Target, a nucleoside deaminase from Flaviflexus (possibly one domain of it): MSAAILLPEREPSLGFNTVTLVHDPTAHAEINAIRDACALLRSHSLAGATLLATSEPCPMCLTAAMWARLDHVYYAATIADAAAAGFDDTAFYQQVTEGPADFTYTHVPHLDRLLRFTTWTELEDKIPY
Starting binder, a 74-residue minibinder: VRHMRRLLSKLSPADARIVSLEFIPLAKAVIAHLRNEIAADKSNSPASRERKRKRRRSIRENKEFIRMNRILLQ

Computed backbone of the complex, before any changes:
């Protein structure tokens, strides 16, 4: 599992799956590549950049690509190809679409829940994202 | 090439070689796809010309990425 981010005016960033190496369930190739590219640019935005992924991004990585504002995402192996080889992410796609099945997911409305949003709106030096 | 080499050095030499060998055909496939998109866009509007410019830039980026991976395989 490998990913590359092609940057307009920099060397490409690369990412590899390090989930078991660094004990981080989010350390997918795409996530690591996005983090490396953002560190190089000192920016949270990769607008203008392209992601090349050797396998179809899981929902986490696809959403990360959206947050990074990537212009293009290309992938080669599909989720079906990966499932046939014993790498099965298909349940996560269904659960994102239809709701979580393996944990409870509950809204607990409390009276002060909006305070952080009011505080954010009033900050003068915030960087929108 | 230096940054890519630094990142690849975290892998075994065999794994680093596999990574470069996987990226070359992927980047070639992306180039072929972009060339087909340029050829299929028969419009001559300002928007069409801008889309073609962006696609040609992406082709150059993928060609450079292939070149870098070939250097790393030497």
């Amino acid at each position: 599992m490998s990913a590359a981010i092609l940057l307009p005016e920099r060397e490409p960033s690369l990412g590899f799956n390090t989930v078991t190496l660094v004990h981080d369930p989010t350390a997918h190739a795409e996530i690591n590549a996005i983090r490396d590219a953002c560190a190089l640019l000192r920016s949270h935005s990769l607008a203008g950049a392209t992601l090349l992924a050797t396998s179809e991004p899981c929902p986490m990585c696809l959403t990360a690509a959206m947050w990074a504002r990537l212009d293009h995402v290309y992938y080669a192996a599909t989720i079906a190809d990966a499932a046939a080889a014993g790498f099965d992410d298909t349940a996560f796609y269904q659960q994102v679409t239809e709701g979580p099945a393996d944990f409870t997911y509950t809204h607990v409305p409390h009276l002060d829940r909006l305070l952080r949003f009011t505080t954010w709106t009033e900050l003068e030096d915030k960087i929108p994202y | 090439v230096r940054h890519m080499r630094r990142l690849l050095s975290k892998l075994s030499p065999a794994d680093a070689r596999i990574v470069s060998l996987e990226f070359i055909p992927l980047a070639k496939a992306v180039i072929a796809h972009l060339r087909n998109e340029i050829a299929a866009d028969k419009s001559n509007s300002p928007a069409s010309r801008e889309r073609k410019r962006k696609r040609r830039r992406s082709i150059r980026e993928n060609k450079e990425f292939i070149r870098m991976n070939r250097i790393l395989l030497q």

The binder met the target on a largely nonpolar surface. At its center, strand residues Ser2, Ala3, Ala4, Leu6, Leu14, Phe16 and Leu52 of the target offered small or greasy contacts. Around them lay the loop residues Glu11 and Pro12, the helix residues Asp36 and Leu40, and a strand edge with His72 and Tyr74. The site therefore combined a hydrophobic middle with two acidic residues, Glu11 and Asp36, toward one side.

Three helices of the starting binder covered this surface. The backbones of Val1, Arg2, His3 and Met4 hydrogen-bonded to target Glu11, and His3 also hydrogen-bonded to Asp36. Leu7, Leu8, Leu11, Val19, Phe23, Leu26 and Val30 lined the first two helices and the loop between them, while Phe65 and Met68 reached in from the third. Every structure and every binding outcome described here was computed, and none was measured in a laboratory. Each variant was compared with the incumbent, the best design up to that point, which at first was the starting binder.

The first variant was R2K + V30T + L34F. In the incumbent, Arg2 held Glu11 through its backbone, Val30 packed against Tyr74, and Leu34 made only slight contact with Tyr74. Evaluated together, the three edits gave a binder predicted to bind more weakly than the incumbent, which was kept. Lys2 retained the backbone hydrogen bond, Thr30 still lay against Tyr74, Phe34 packed on His72 and Tyr74, and binder Glu22 gained contact with Thr54. Extra aromatic contact evidently did not compensate, perhaps because threonine is more polar than valine beside the tyrosine ring, though the trial could not separate the edits.

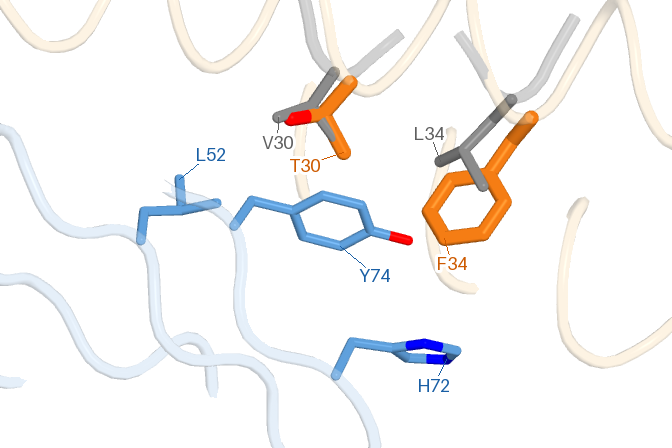
Close-up of V30T and L34F, with the old side chains in gray, the new ones in orange, and target residues Leu52, His72 and Tyr74 in blue. In every panel, a dashed line is a polar contact in that particular model; the discussion ignores those that don't recur across predictions.

Next came H3M + L26Y. His3 had combined its backbone hydrogen bond to Glu11 with packing on Glu11 and Leu40 and a hydrogen bond to Asp36; Leu26 had packed on Leu52. With these edits introduced, what the model showed was far looser predicted binding, so the incumbent stayed. No reliable placement emerged for either new side chain, so there were no new contacts to read. Methionine cannot replace histidine's polar contact with Asp36, which may have contributed, but the share of each edit remained unknown.

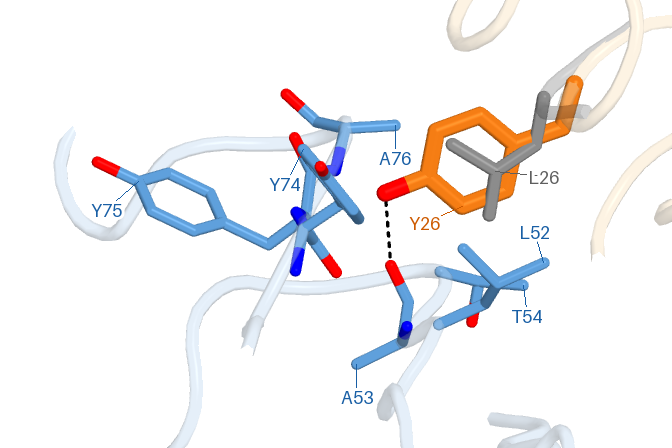
Close-up of L26Y near target residues Leu52, Ala53, Thr54, Tyr74, Tyr75 and Ala76.

R2K + V30F returned to two positions already seen: Arg2, with its backbone bond to Glu11, and Val30, against Tyr74. Set against the incumbent, the variant was predicted to be inferior in its binding, and it was not carried forward. Lys2 kept the Glu11 bond. Phe30 touched more of the target than valine had, packing on Thr50, Leu52, His72 and Tyr74, and Glu22 again reached Thr54. More contact did not mean better predicted binding here; the larger phenylalanine may simply have fitted this spot less well.

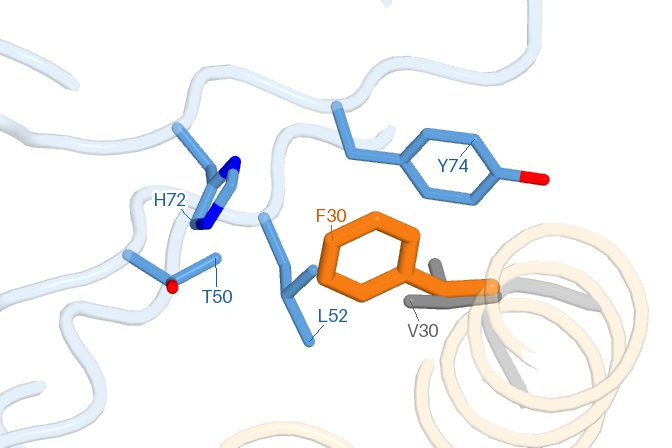
Close-up of V30F beside target residues Thr50, Leu52, His72 and Tyr74.

The following variant was F23V + L34Y + E61L. Phe23 sat in the middle of the site, packed on Ser2, Ala3, Ala4 and Leu14. Leu34 made slight contact with Tyr74, and Glu61 did the same with Leu6, Leu7 and Pro8. Evaluated for its predicted effect on binding, the combination drew a strongly unfavorable call, and the incumbent remained. The model gave no trustworthy position for any of the three new side chains. Valine is much smaller than phenylalanine and would probably fill less of the central contact, but the other two edits may also have mattered.

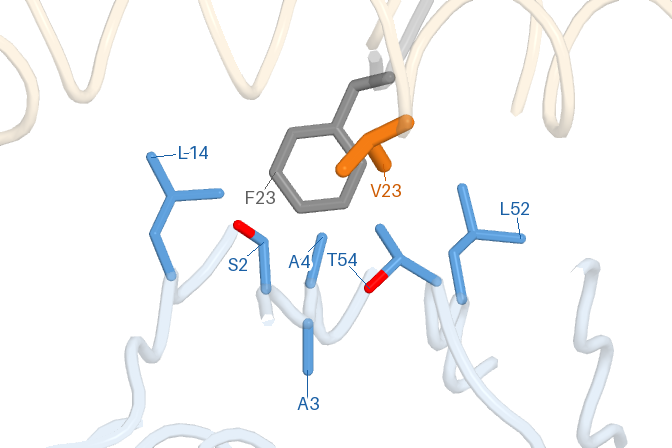
Close-up of F23V with target residues Ser2, Ala3, Ala4, Leu14, Leu52 and Thr54.

L26E changed a single residue, the leucine on helix 2 that packed on Leu52. In this variant the binder's predicted hold on the target was far weaker, and the edit was dropped. The interface could not be placed with confidence, so the new contacts are unknown. A negative charge is poorly suited to a place where leucine had met leucine, and that is the likely reason.

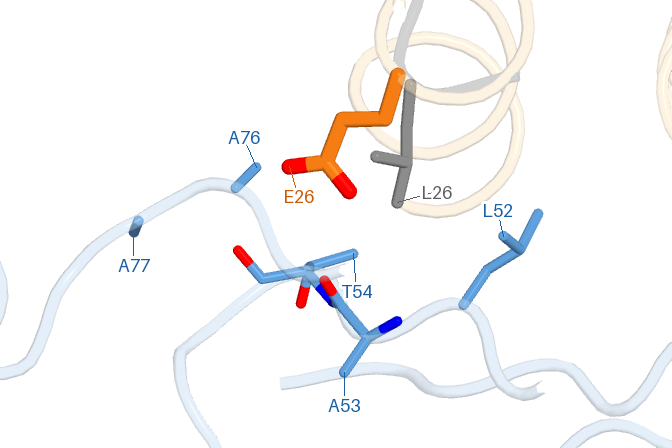
Close-up of L26E, the variant laid onto the earlier design's pose, near target residues Leu52, Ala53, Thr54, Ala76 and Ala77.

V1I altered the binder's first residue, whose contribution was a backbone hydrogen bond to Glu11. It was through this edit alone that the binder was modified, and its predicted affinity held about steady; the incumbent was retained. Ile1 made the same backbone bond, and Glu22 came to rest on Thr54. Because the listed contact came from the backbone, exchanging one nonpolar side chain for another would be expected to matter little.

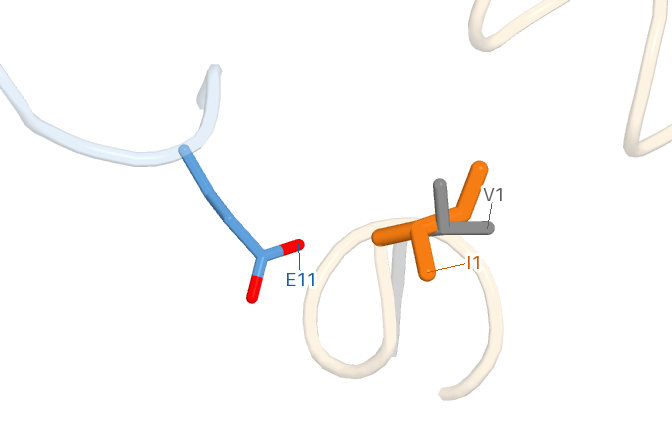
Close-up of V1I beside target residue Glu11.

R2K was then tried alone. Arg2 hydrogen-bonded to Glu11 through its backbone, with no steady side-chain contact. Evaluated by itself, the edit gave a binder predicted to bind more strongly than the incumbent, and R2K became part of the new one. Lys2 showed the same backbone bond, so the contacts do not explain the gain. The result does clarify the earlier pair: since R2K was favorable alone, the shortfall of R2K + V30F pointed to phenylalanine at position 30.

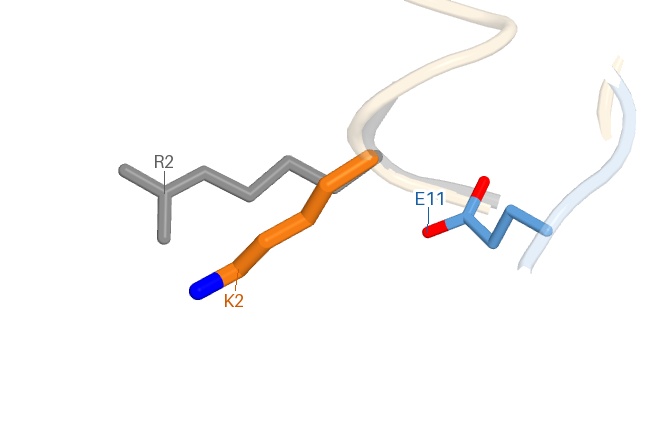
Close-up of R2K beside target residue Glu11.

H3N + E61Q + M68F touched three places at once. His3 had its backbone bond to Glu11, its packing on Glu11 and Leu40, and its hydrogen bond to Asp36; Glu61 only grazed Leu6, Leu7 and Pro8; Met68 packed on Pro12. With the three edits introduced, the model returned much looser predicted binding, and the incumbent was unchanged. Gln61 had gained real contacts, packing on Leu6 and hydrogen-bonding to Thr50 and the backbone of Gly48, and Phe68 still covered Pro12. But Asn3 kept only its packing on Glu11, and Met4 lost its backbone bond there. Phe23 shifted from Leu14 toward Thr54, and Val19 lost Ser2. The loss of polar anchoring around Glu11 and Asp36 probably outweighed the gains, though no single edit can be blamed.

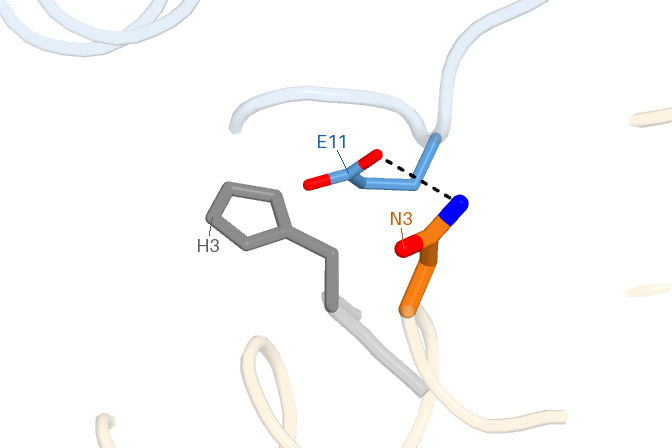
Close-up of H3N, the old binder laid onto the new pose, beside target residue Glu11.

L11G removed the side chain of a loop leucine that packed on Phe16. Set against the incumbent, the variant was predicted to be far inferior in binding, and it was discarded. Gly11 made no steady contact with the target. Glycine has no side chain to cover the aromatic ring, and it can also loosen a loop; either could account for the loss.

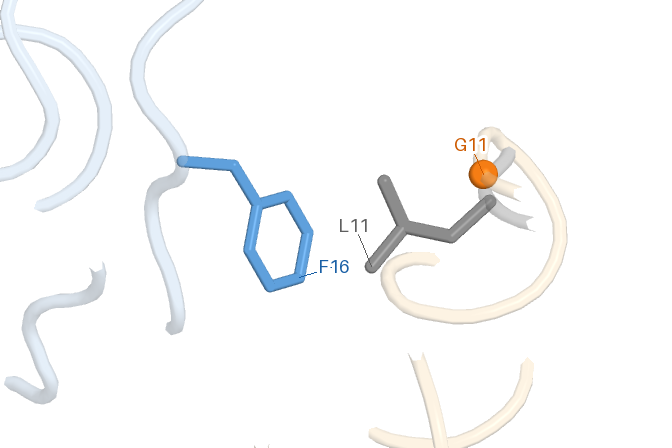
Close-up of L11G beside target residue Phe16.

L11I + V19A + R57K revisited that loop position, where Leu11 packed on Phe16, and added Val19, which lay on Ser2 and Phe16, and Arg57, which had no steady contact. Evaluated for its effect on predicted binding, the set was called neutral, and the incumbent stayed. Ile11 still packed on Phe16. Ala19 touched Ser2 and Phe16 only lightly, Lys57 brushed Pro8, and Leu26 added Ala53. Isoleucine is about as greasy and bulky as leucine, which may be why Phe16 stayed covered.

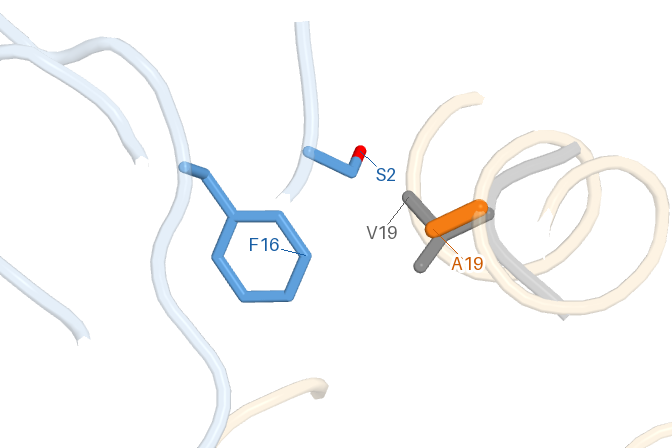
Close-up of V19A beside target residues Ser2 and Phe16.

L26R placed the opposite charge from L26E at the same position, in place of the leucine packed on Leu52. In this variant the binder's predicted hold on the target was again far weaker, and the edit was not kept. As before, no dependable pose was available from which to read contacts. With both a negative and a positive charge failing in the predictions, the trouble was probably charge itself in a nonpolar spot, whatever its sign.

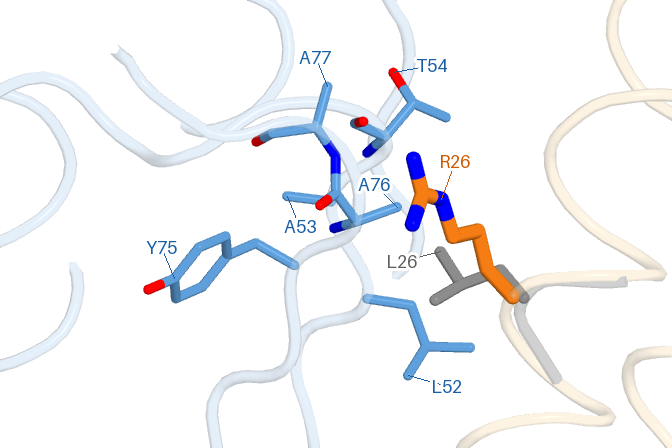
Close-up of L26R, the variant laid onto the earlier design's pose, near target residues Leu52, Ala53, Thr54, Tyr75, Ala76 and Ala77.

L11I + S58L paired the loop edit with a new one on helix 3. Leu11 packed on Phe16; Ser58 had no steady contact. It was through these two edits that the binder was modified, and its predicted affinity stayed about level, leaving the incumbent in place. Ile11 kept Phe16 covered, Leu58 now packed on His72, and Phe23 reached Thr54. The added contact at His72 brought no visible advantage in this pairing.

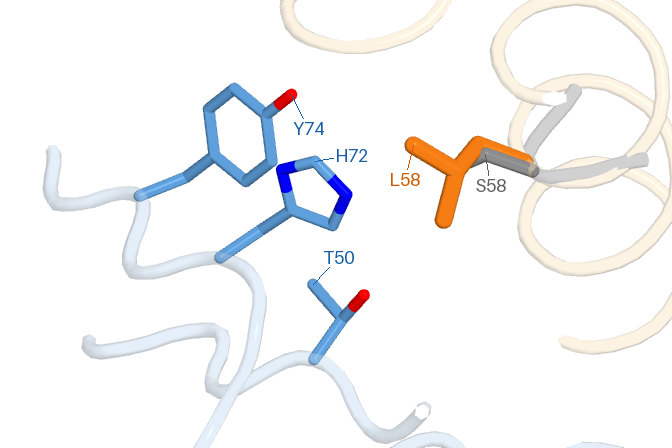
Close-up of S58L beside target residues Thr50, His72 and Tyr74.

L7N + R53K + S58L kept the serine-to-leucine edit in new company. Leu7 packed on Ser13, Leu14 and Asp36, while neither Arg53 nor Ser58 had steady contact. Evaluated together, these edits gave a binder predicted to bind more strongly than the incumbent, and all three were carried forward. The Asn7 side chain hydrogen-bonded to Asp36 and to the backbone of Leu14 while packing on Leu14 and Phe16. Leu58 lay on His72, and Lys53 touched nothing steadily. Asparagine's polar side chain suits an acidic neighbor, a plausible source of the gain, but the trial did not isolate it.

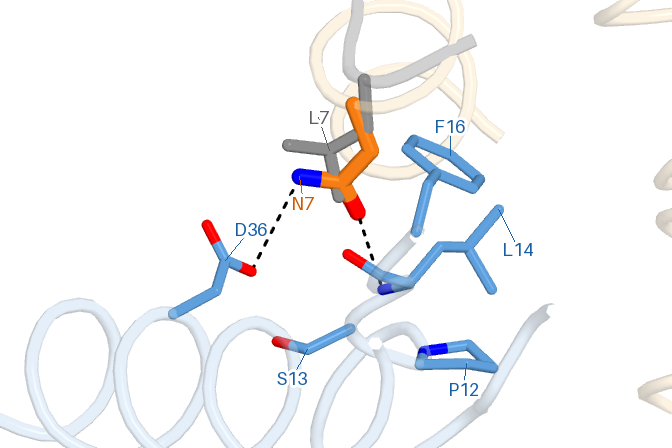
Close-up of L7N beside target residues Pro12, Ser13, Leu14, Phe16 and Asp36.

L11F + F23I exchanged side chains of different size at two hydrophobic positions: Leu11, on Phe16, and Phe23, on Ser2, Ala3, Ala4 and Leu14. With both introduced, the model showed far looser predicted binding, and the incumbent held its place. Phe11 packed on Leu14 and Phe16, and Ile23 on Ser2, Ala3, Ala4 and Leu52. Asn7 gained a hydrogen bond to the backbone of Pro12, and two other binder residues, Asp15 and Val19, picked up Phe16 and Leu14 respectively. Yet the backbone bonds from Val1, Lys2 and His3 to Glu11 all vanished. Losing that anchor is the likeliest reason, whichever edit caused it.

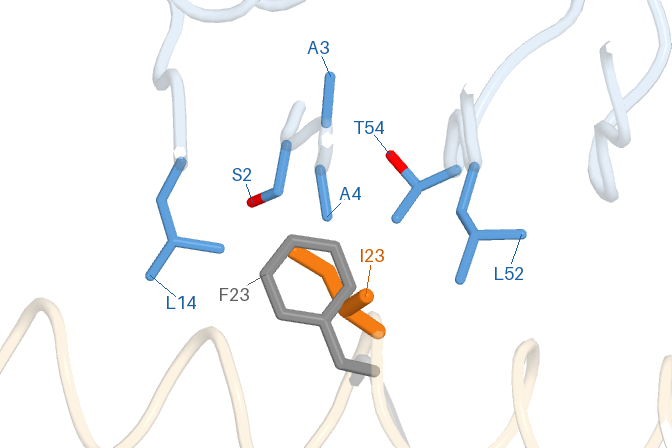
Close-up of F23I with target residues Ser2, Ala3, Ala4, Leu14, Leu52 and Thr54.

V19A + P25A trimmed two helix 2 residues. Val19 packed on Ser2 and Phe16, and Pro25 had no steady contact with the target. Set against the incumbent, the variant was predicted to be superior in binding, and both edits were carried forward. Ala19 still packed on Phe16, though no longer on Ser2; Ala25 remained without contact; Phe23 now also packed on Phe16. The smaller alanine may have left room for Phe23 there. Proline is also a poor helix former, so P25A could have helped without touching the target.

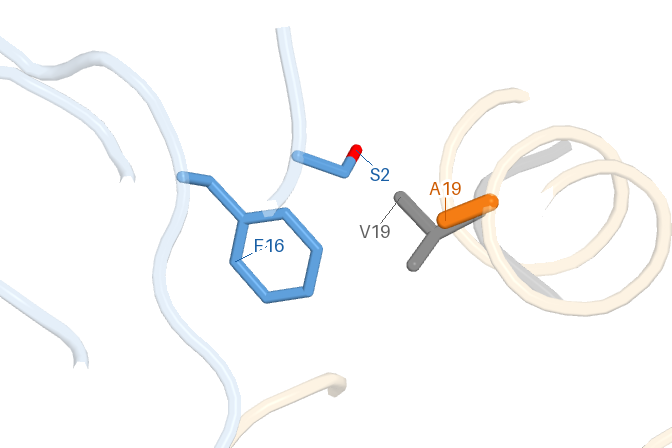
Close-up of V19A beside target residues Ser2 and Phe16.

L8I exchanged one branched nonpolar side chain for another on helix 1, where Leu8 packed on Leu14 and Phe16. Evaluated for its effect on predicted binding, it was called neutral, and the incumbent was kept. Ile8 packed on the same two residues, and Glu22 settled on Thr54. The similar size and greasiness of the two side chains fit that result.

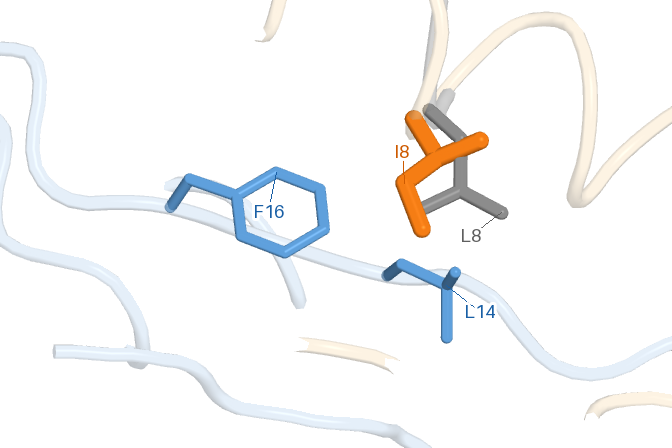
Close-up of L8I beside target residues Leu14 and Phe16.

N7L + K54E + R70N restored leucine at position 7. Asn7 had packed on Leu14 and hydrogen-bonded to its backbone and to Asp36, while Lys54 and Arg70 had no steady contact. In this variant the binder's predicted hold on the target was about unchanged, so the incumbent stayed. Leu7 packed on Ser13, Leu14 and Asp36, without the hydrogen bonds. Glu54 hydrogen-bonded to His72 but lay near the like-charged Asp71; Asn70 touched nothing steadily, and Glu22 packed on Thr54. Gains and losses may have offset one another, which leaves the value of Asn7 itself uncertain.

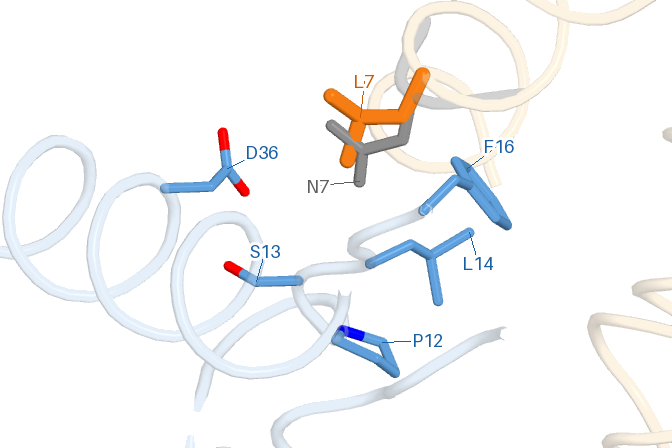
Close-up of N7L beside target residues Pro12, Ser13, Leu14, Phe16 and Asp36.

H3K + N7F changed two neighbors on the acidic side of the site. His3 held Glu11 by backbone bond and packing, packed on Leu40, and hydrogen-bonded to Asp36; Asn7 had its hydrogen bonds to Asp36 and the Leu14 backbone. It was through these edits that the binder was modified, and its predicted affinity fell; the incumbent was not replaced. Lys3 formed a salt bridge with Asp36 and a hydrogen bond to Ser13 and kept its hold on Glu11, but lost Leu40. Phe7 packed on Ser13, Leu14 and Asp36, and Glu22 on Thr54. A new salt bridge was not enough, perhaps because bulky, nonpolar phenylalanine suits the place beside Asp36 less well.

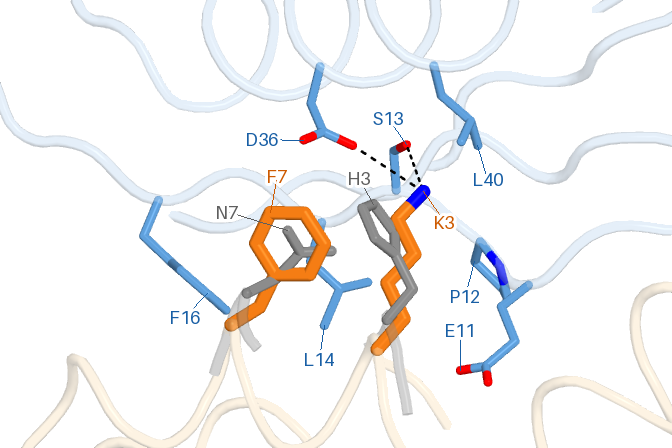
Close-up of H3K and N7F with target residues Glu11, Pro12, Ser13, Leu14, Phe16, Asp36 and Leu40.

The best design overall therefore carried R2K, L7N, V19A, P25A, R53K and S58L, and its binding was predicted to be far stronger than that of the starting binder.
Final binder: VKHMRRNLSKLSPADARIASLEFIALAKAVIAHLRNEIAADKSNSPASRERKKKRRRLIRENKEFIRMNRILLQ

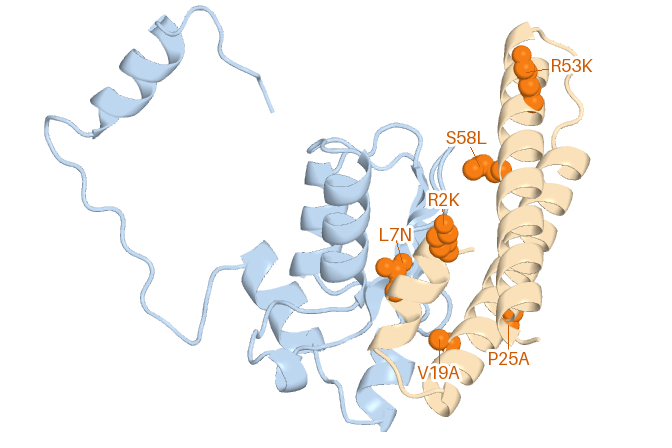
The whole final complex, with the target in pale blue, the binder in pale orange, and the side chains that differ from the start shown as orange spheres.

What the predictions favor is a greasy core with a polar anchor at one end. Position 26 had the clearest demand: leucine against Leu52, since either charge was strongly unfavorable there. Position 11 needed a side chain to cover Phe16; glycine failed badly, while isoleucine appeared only in neutral combinations. Position 8 accepted leucine or isoleucine. At position 23, phenylalanine remained the safest choice, because both variants that replaced it fared far worse, though each carried other edits.

At the anchor, the backbones of residues 1 to 4 met Glu11. Lysine was favored over arginine at position 2, for reasons the contacts do not show, and position 1 tolerated isoleucine. Histidine is the prudent choice at position 3: all three replacements came in losing combinations, so none was judged alone. Position 7 accepted asparagine or leucine beside Asp36, while phenylalanine was doubtful.

Toward the other edge, valine at position 30 was preferred to phenylalanine despite making fewer contacts. Alanine at 19 and leucine at 58 each appeared in one improved and one neutral combination, so they are reasonable but unproven choices. Met4 and Phe65 made broad nonpolar contacts but were never varied, and Met68 was changed only within a losing group. Above all, the predictions advise against putting charge into the Leu52 contact, stripping cover from Phe16, or disturbing the Glu11 anchor, and against assuming that a longer list of contacts means a better binder.